The target was the major capsid protein of a phage, from a source listed as unclassified Prolixibacteraceae; the sequence may cover just one domain. The site was a largely nonpolar stretch of strands, loops and short helical segments, bordered by polar side chains and exposed backbone.

Target sequence: MAITTTQVVQEYGAYYIDAGQNKKRILQQLSQGREIVNFATPIKTDDTIFRLANATFQSLVQPFQKAFTQKGGVAIVPKEIRQYRFKIDDEFMPDELYATWLGFLTANNVNRKDWPFVKWLVENYYKNQIDQDMELNEYYNGVYAAPEAGTAGANGTSMVGVKKLLQDGVDAGTMNYVDIEALDPSTIFDQVELFTDSIAEVYQGIKMNVFMSRKWYKKYMQDKRAQGFYQKTSDAQIDSRIDFTPLDVVPLASMVGTDDIFCTPKQNFLHISPATLTKNNFKMEEAKRAVAVMGDWSEGLGFGIDQIVWTNKAATGSASA

Starting minibinder, 63 residues: SRKLYQKLIQTFMKEWDKLHDKYEENNDEENSDEFYKKFEDLNIKFLEMLAKAKKKEEEEKKS

In silico complex, binder last:
Amino acid sequence: MAITTTQVVQEYGAYYIDAGQNKKRILQQLSQGREIVNFATPIKTDDTIFRLANATFQSLVQPFQKAFTQKGGVAIVPKEIRQYRFKIDDEFMPDELYATWLGFLTANNVNRKDWPFVKWLVENYYKNQIDQDMELNEYYNGVYAAPEAGTAGANGTSMVGVKKLLQDGVDAGTMNYVDIEALDPSTIFDQVELFTDSIAEVYQGIKMNVFMSRKWYKKYMQDKRAQGFYQKTSDAQIDSRIDFTPLDVVPLASMVGTDDIFCTPKQNFLHISPATLTKNNFKMEEAKRAVAVMGDWSEGLGFGIDQIVWTNKAATGSASA
Amino acid sequence: SRKLYQKLIQTFMKEWDKLHDKYEENNDEENSDEFYKKFEDLNIKFLEMLAKAKKKEEEEKKS
């Protein structure tokens, strides 16, 4: 006979609520991703909005007229990096997951003393699914859309992701667009060199990462090998450093399905999350013959200075070919 | 010039790292608002210096 809903909720209470350090640990982990967030600089704030500044630049030249009409200059305007509120709402019957937990113990050669069912359920089963969903649907590809009341929100609508930030920055003229044409597996090596040439004067002595999808990373490394790499490092490791630069090519799962490339100093890529742990929450309740799981947390991504972000994304409505 | 632009970015990165290191060393609630203000001020300072560098670059193109 499997574990009951009452036993699960009681064990959750004993493991997480009564032992406050375990609760604190999982609340901290809710606002932490596993891949793209590691390349960002963390800022903790309880404000929903982290306030910064941006600049607009206007050309001086205008058609002649007798009236004095001041034009041009630089305006400092407000810029904001927003924290978004996320949640999971799920229900499960304990019998549905009990065998999966036992399989986890066997596969990892661990025992139920070190990995009780509720620890596995929260820290492995749910946390891994949250991390995967955030990485694949939200951090890069997300476009915020408030859900209809009473209807579950769609994938990729929980936050403004990096893709939207890059598009908005290029559309506003505040970020650096680099036209390298449509990516092609036979020319991707040359296209990345063209990308880095546009920022060459800036990155002398500056270590930065050039981010792309895992697909294009693989194509880049294959093309690099085919065009001029005759010496192979051990274990088929190929140097990811872009030749003659302090730049490294970095693959991201979050960028799946895109042909996007972007580059900025780590100091300029910010991950915002709450300073106060109790702003995040995770709980379990009995719900008839099931256990309800409810988690909520806040986080956001943004850039500090748009003018030191480079991307191959063209402005909306323009052709890059 | 481009040498000035590179210097601005390197200076920004150094000052940002210093501020962030102090923030992490003093990560308590009493210091949070002060550090947020300093991050914003650094951002504004960099943008003003960038604007001056761009204006100077435009003048060089005209001469």

The binder was a pair of helices joined by a loop. Helix 1 ran from the target's Glu201 and Val202, across Ile206 and Ile308, to Thr41 and Lys44. Helix 2 lay along the target's Phe50 to Phe57 and also touched Ile305.

Every structure here was predicted and every binding outcome inferred from those predictions, with nothing measured. Each design added mutations to the working design, the best binder up to that point, and was compared with it.

## Design 1: I9L

With I9L in helix 1, predicted binding was stronger. Isoleucine had touched the target's Val202, Ile206 and Ile308; leucine exchanged Val202 for Tyr203. Branching farther from the backbone may have suited this nonpolar hollow. The binder's Gln6 moved its hydrogen bond from the target's Glu201 backbone to that of Gln204, and the binder's Arg2 lost its salt bridge to Glu201. I9L entered the working design.

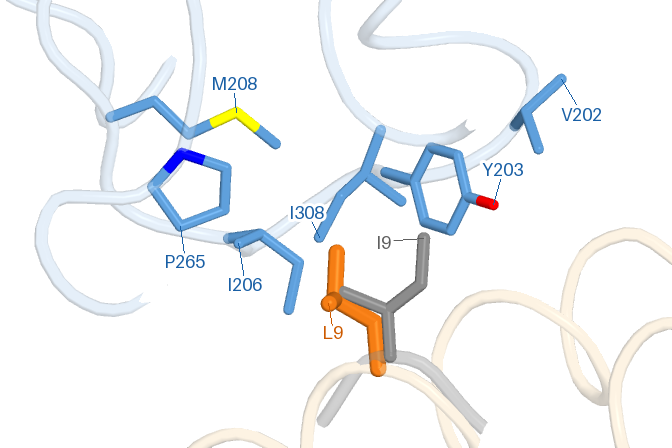
I9L, with the old side chain in gray, the new one in orange, and target residues including Val202, Tyr203, Ile206 and Ile308 in blue. The close-ups each come from a single predicted structure, whose polar contacts are dashed; the description keeps to bonds found in a majority of the models.

## Design 2: R2H and F12Y

Computed binding went up with R2H and F12Y, both in helix 1. Arginine had rested against the target's Glu201, and histidine reached Val202 as well, perhaps because its compact ring fitted this edge. At binder position 12, tyrosine preserved phenylalanine's contact with the target's Ile305. Neither mutation could be credited separately, and both were carried forward.

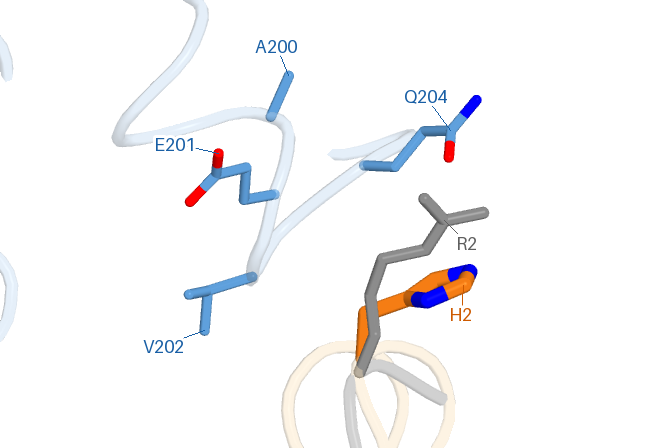
R2H beside target residues Ala200, Glu201, Val202 and Gln204.

## Design 3: A51Y

A51Y, in helix 2, left predicted binding about the same. Alanine had touched the target's Phe57 and Val74. Tyrosine retained these and added Gly73, hydrogen bonding to its backbone, while the binder's Leu47 lost the target's Ile76. The ring evidently had room, but gains and losses may have cancelled. Ala51 stayed.

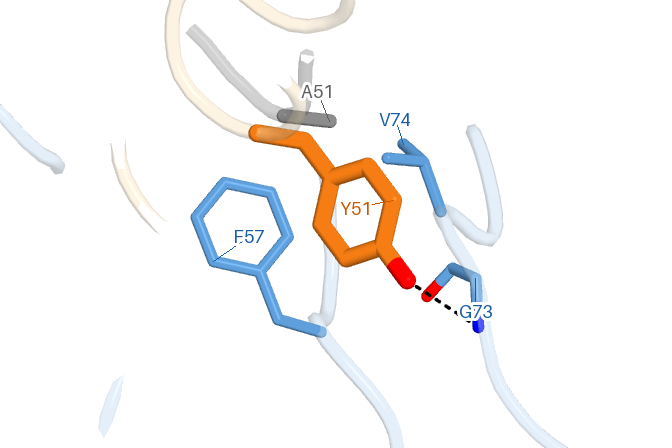
A51Y with the target's Phe57, Gly73 and Val74.

## Design 4: E40D

The calculation was essentially indifferent to E40D in helix 2. Glutamate had leaned on the target's Leu52, whereas the shorter aspartate hydrogen bonded to the Ala53 backbone. Meanwhile the binder's Asn43 lost its hydrogen bond to the target's Gly304, possibly making this an even trade. The mutation was dropped.

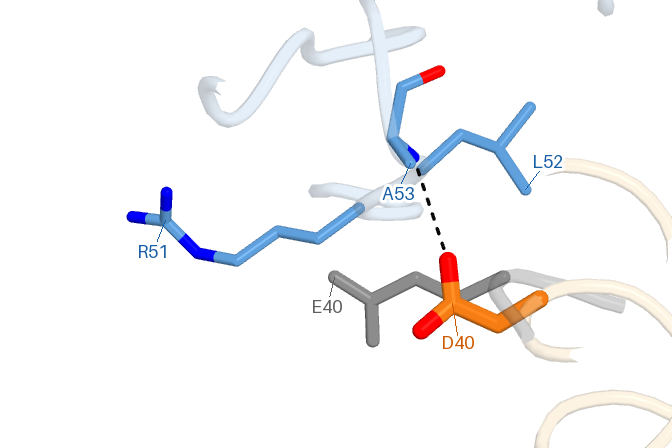
E40D next to the target's Arg51, Leu52 and Ala53.

## Design 5: Q6H

Computed binding held roughly steady with Q6H in helix 1. Like glutamine, histidine hydrogen bonded to the target's Gln204 backbone and touched Ile206, though its other packing shifted from Gln204 to Gly205. Either polar side chain seemed able to serve this loop. The working design retained Gln6.

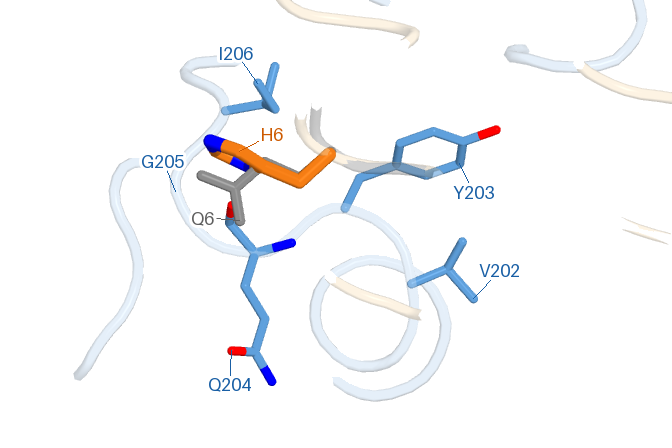
Q6H along the target's Val202 to Ile206.

## Design 6: L9H and A51L

L9H and A51L together were strongly disfavored by the calculation. No reliable bound arrangement emerged, so there were no new contacts to read. The binder's Leu9 had sat among the target's Tyr203, Ile206 and Ile308, and its Ala51 against Phe57 and Val74. Putting polar histidine in a nonpolar hollow was a plausible cause, though it was not isolated. Both were discarded.

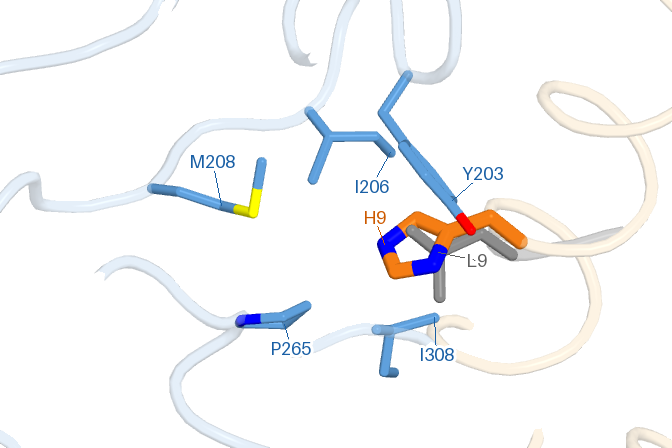
L9H amid target residues including Tyr203, Ile206 and Ile308.

## Design 7: F46H and L50A

Predicted binding was much weaker after F46H and L50A in helix 2. Phenylalanine had spanned the target's Ile305 and Ile308, but histidine reached only Ile305. Leucine had touched the target's Gln307, while alanine found no consistent partner. Both mutations removed nonpolar bulk, which probably mattered, although their shares were unknown. Neither was adopted.

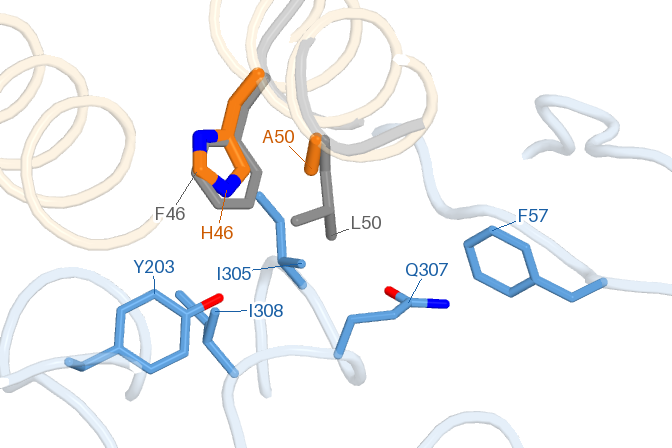
F46H and L50A near the target's Ile305, Gln307 and Ile308.

## Design 8: L47V

L47V, in helix 2, brought computed binding down. Leucine had covered the target's Ala53, Asn54, Ala55, Ile76 and Gln307, of which valine retained only Ala55. The binder's Asn43 also lost its hydrogen bond to the target's Gly304. Valine was nonpolar too, but apparently too short to fill the space. Leu47 remained.

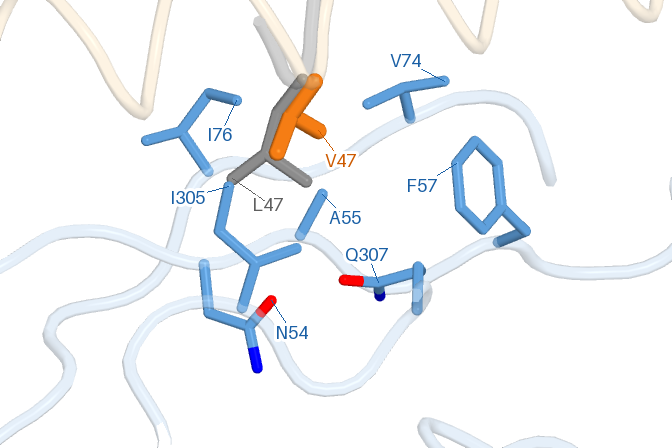
L47V with target residues including Asn54, Ala55, Ile76 and Gln307.

## Design 9: F46Y and L50I

Pairing F46Y with L50I made little difference to predicted binding. Tyrosine held on to the target's Ile305 but lost Ile308, and isoleucine left Gln307 and only grazed Phe57. These losses resembled those of design 7, so contact partners alone did not explain the different outcome. Preserving a large ring and nonpolar bulk may have counted for more. The pair was set aside.

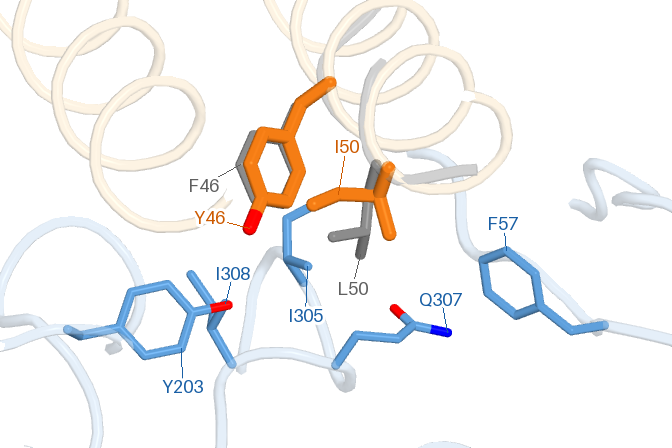
F46Y and L50I with the target's Phe57, Ile305, Gln307 and Ile308 among the residues drawn.

## Design 10: E40M

E40M was neither favored nor disfavored by the calculation. Methionine extended glutamate's contact with the target's Leu52 to Arg51 and Ala53, but the binder's Asn43 again lost its hydrogen bond to Gly304. Taken with E40D, this suggested a position tolerant of acidic and nonpolar side chains alike. Glu40 was retained.

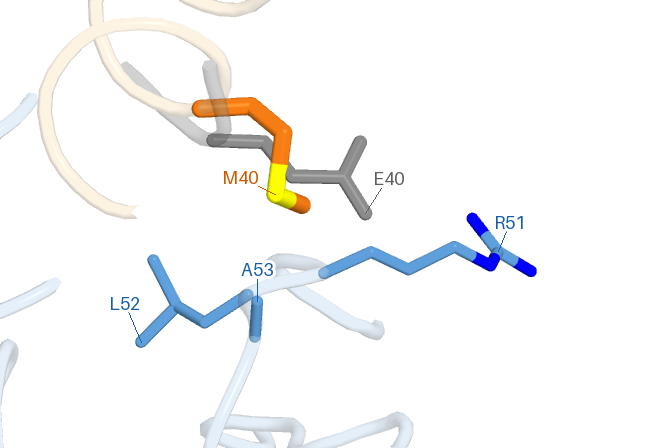
E40M against the target's Arg51, Leu52 and Ala53.

## Design 11: I44L and F46L

Computed binding fell sharply with I44L and F46L, and the binder could not be placed with confidence. Its Ile44 had touched the target's Ala53 and Ile76, and its Phe46 had covered Ile305 and Ile308. Both replacements were nonpolar, so shape or the missing ring may have been responsible. Neither was kept.

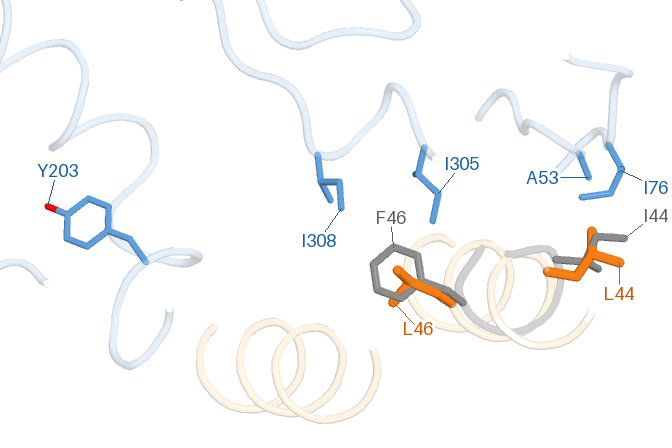
I44L and F46L with target residues including Ala53, Ile76, Ile305 and Ile308.

## Design 12: F46R and E58D

The combination of F46R and E58D made predicted binding far weaker, again without a dependable model of the complex. The binder's Glu58, late in helix 2, had had no lasting target contact. That made the charged arginine, replacing a ring on the target's Ile305 and Ile308, the likelier cause. The working design was unchanged.

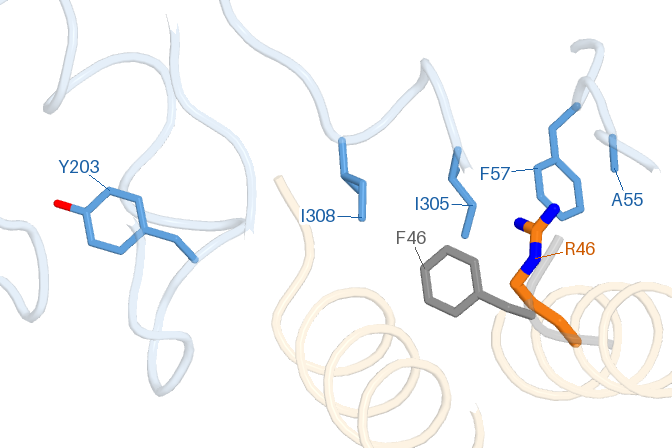
F46R with nearby target residues including Tyr203, Ile305 and Ile308.

## Design 13: Y36Q

Y36Q, early in helix 2, was strongly favored by the calculation. Tyrosine had lain against the target's Asp47 and Phe50. Glutamine stayed on Phe50, left Asp47, and both touched Arg51 and hydrogen bonded to its backbone. A slim, flexible amide probably matched the exposed strand backbone better than a bulky ring. The binder's Tyr23 and Asn43 also gained contact with the target's Ile43 and Leu52, respectively. Y36Q joined the working design.

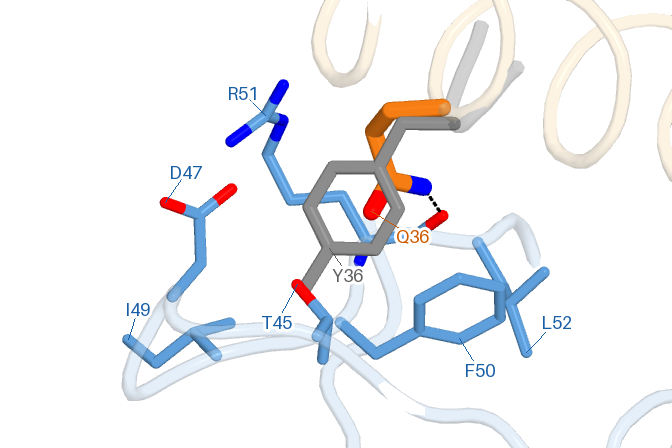
Y36Q with target residues including Asp47, Phe50 and Arg51.

## Design 14: Y5Q

Predicted binding hardly moved with Y5Q in helix 1. Glutamine preserved tyrosine's contacts with the target's Val202 and Tyr203 and added a hydrogen bond to Tyr203. The binder's His2, however, lost a hydrogen bond to the target's Glu201 backbone. A ring appeared optional here, but Tyr5 stayed.

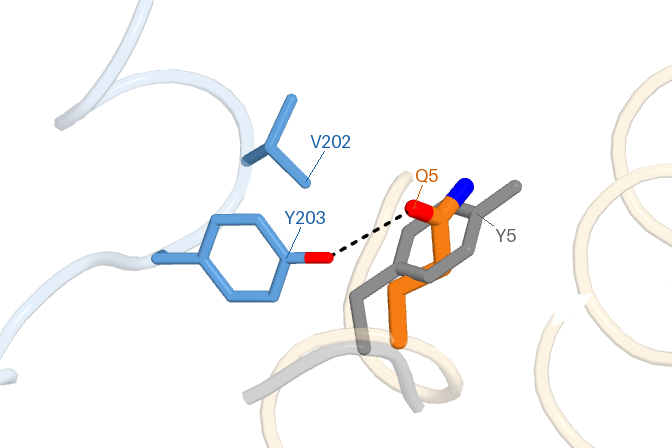
Y5Q beside the target's Val202 and Tyr203.

## Design 15: Y12T

With Y12T, computed binding went down steeply. Tyrosine had rested on the target's Ile305, which threonine scarcely reached. The binder's Trp16 shifted toward the target's Ile305 and Asn268 and away from Thr41. A large ring, whether phenylalanine or tyrosine, seemed necessary to cover Ile305 and keep helix 1 seated. The mutation was rejected.

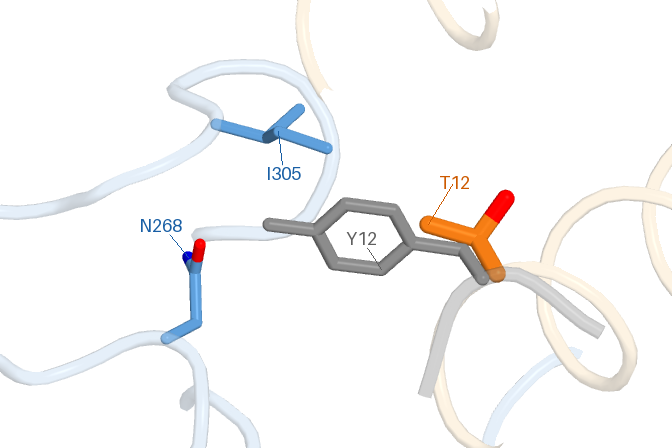
Y12T near the target's Asn268 and Ile305.

## Design 16: E29K and A51L

E29K, in the loop, combined with A51L gave weaker predicted binding. Lysine removed a like-charge pairing with the target's Asp46 and hydrogen bonded to Thr276. Leucine retained the target's Val74 but lost Phe57, while the binder's Leu47 and Leu50 lost Ala55 and Phe57, respectively. Since tyrosine had been tolerated at position 51, leucine's branched shape was more suspect than its size, though neither mutation was tested alone. Both were dropped.

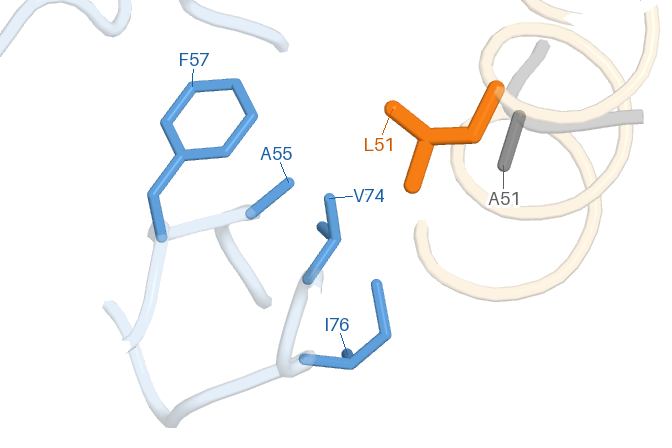
A51L with the target's Ala55, Phe57, Val74 and Ile76.

## Design 17: F39Y

The calculation disfavored F39Y in helix 2. Either ring touched the target's Phe50, but with tyrosine the binder's Trp16 lost the target's Ile43, and its Asn43 lost Leu52. The added hydroxyl may have fitted poorly in these nonpolar surroundings and nudged its neighbors. Phe39 remained.

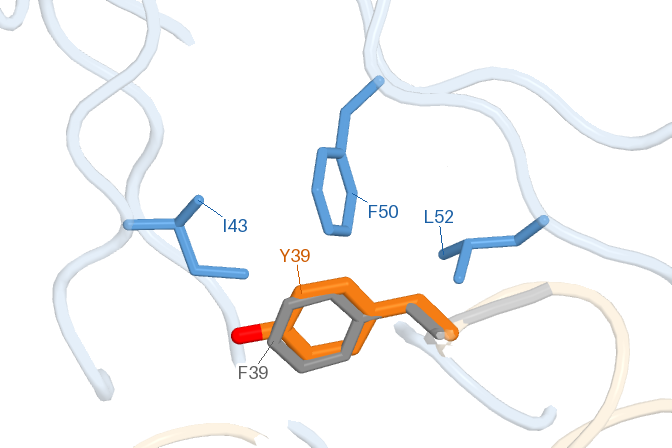
F39Y among the target's Ile43, Phe50 and Leu52.

## The final design

Design 13 was the best overall, carrying R2H, I9L, F12Y and Y36Q. Its predicted binding was much stronger than that of the starting binder, and its interface was modelled with confidence.

Final sequence: SHKLYQKLLQTYMKEWDKLHDKYEENNDEENSDEFQKKFEDLNIKFLEMLAKAKKKEEEEKKS

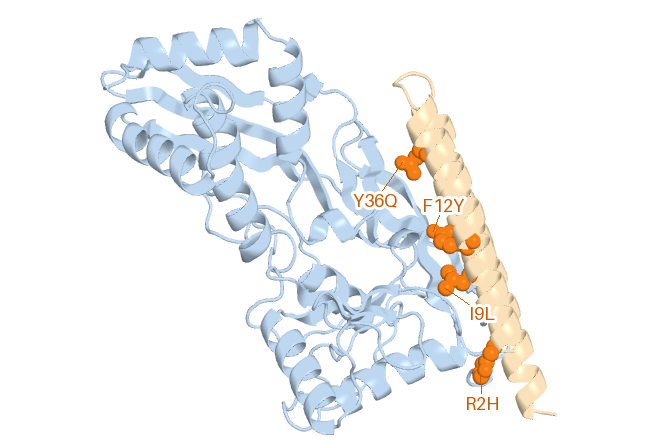
The whole final complex, with the target in pale blue, the binder in pale orange, and side chains that differ from the start as orange spheres.

## What the target wanted

The predictions favored a well-filled nonpolar center. On the binder, that meant leucine at 9 among the target's Tyr203, Ile206 and Ile308, an aromatic ring at 12 over Ile305, phenylalanine at 39 on Phe50, and leucine at 47 reaching from Ala53 to Ile76. Phenylalanine or tyrosine appeared to suit binder position 46, beside the target's Ile305, although that evidence came entirely from paired mutations.

Along the target's exposed strand, the calculation favored glutamine at binder position 36, bonding to the Arg51 backbone. The binder's Met13, Trp16, Asp17, His20, Tyr23 and Asn43 supplied further packing and hydrogen bonds but were never varied. Positions 5, 6 and 40 accepted the alternatives tried, and extra contacts there did not raise computed binding.

The predictions argued against small side chains at binder positions 12 and 47 and a hydroxyl on the ring at 39. Less certainly, they also disfavored histidine at 9, leucine at 51, and histidine, leucine or arginine at 46.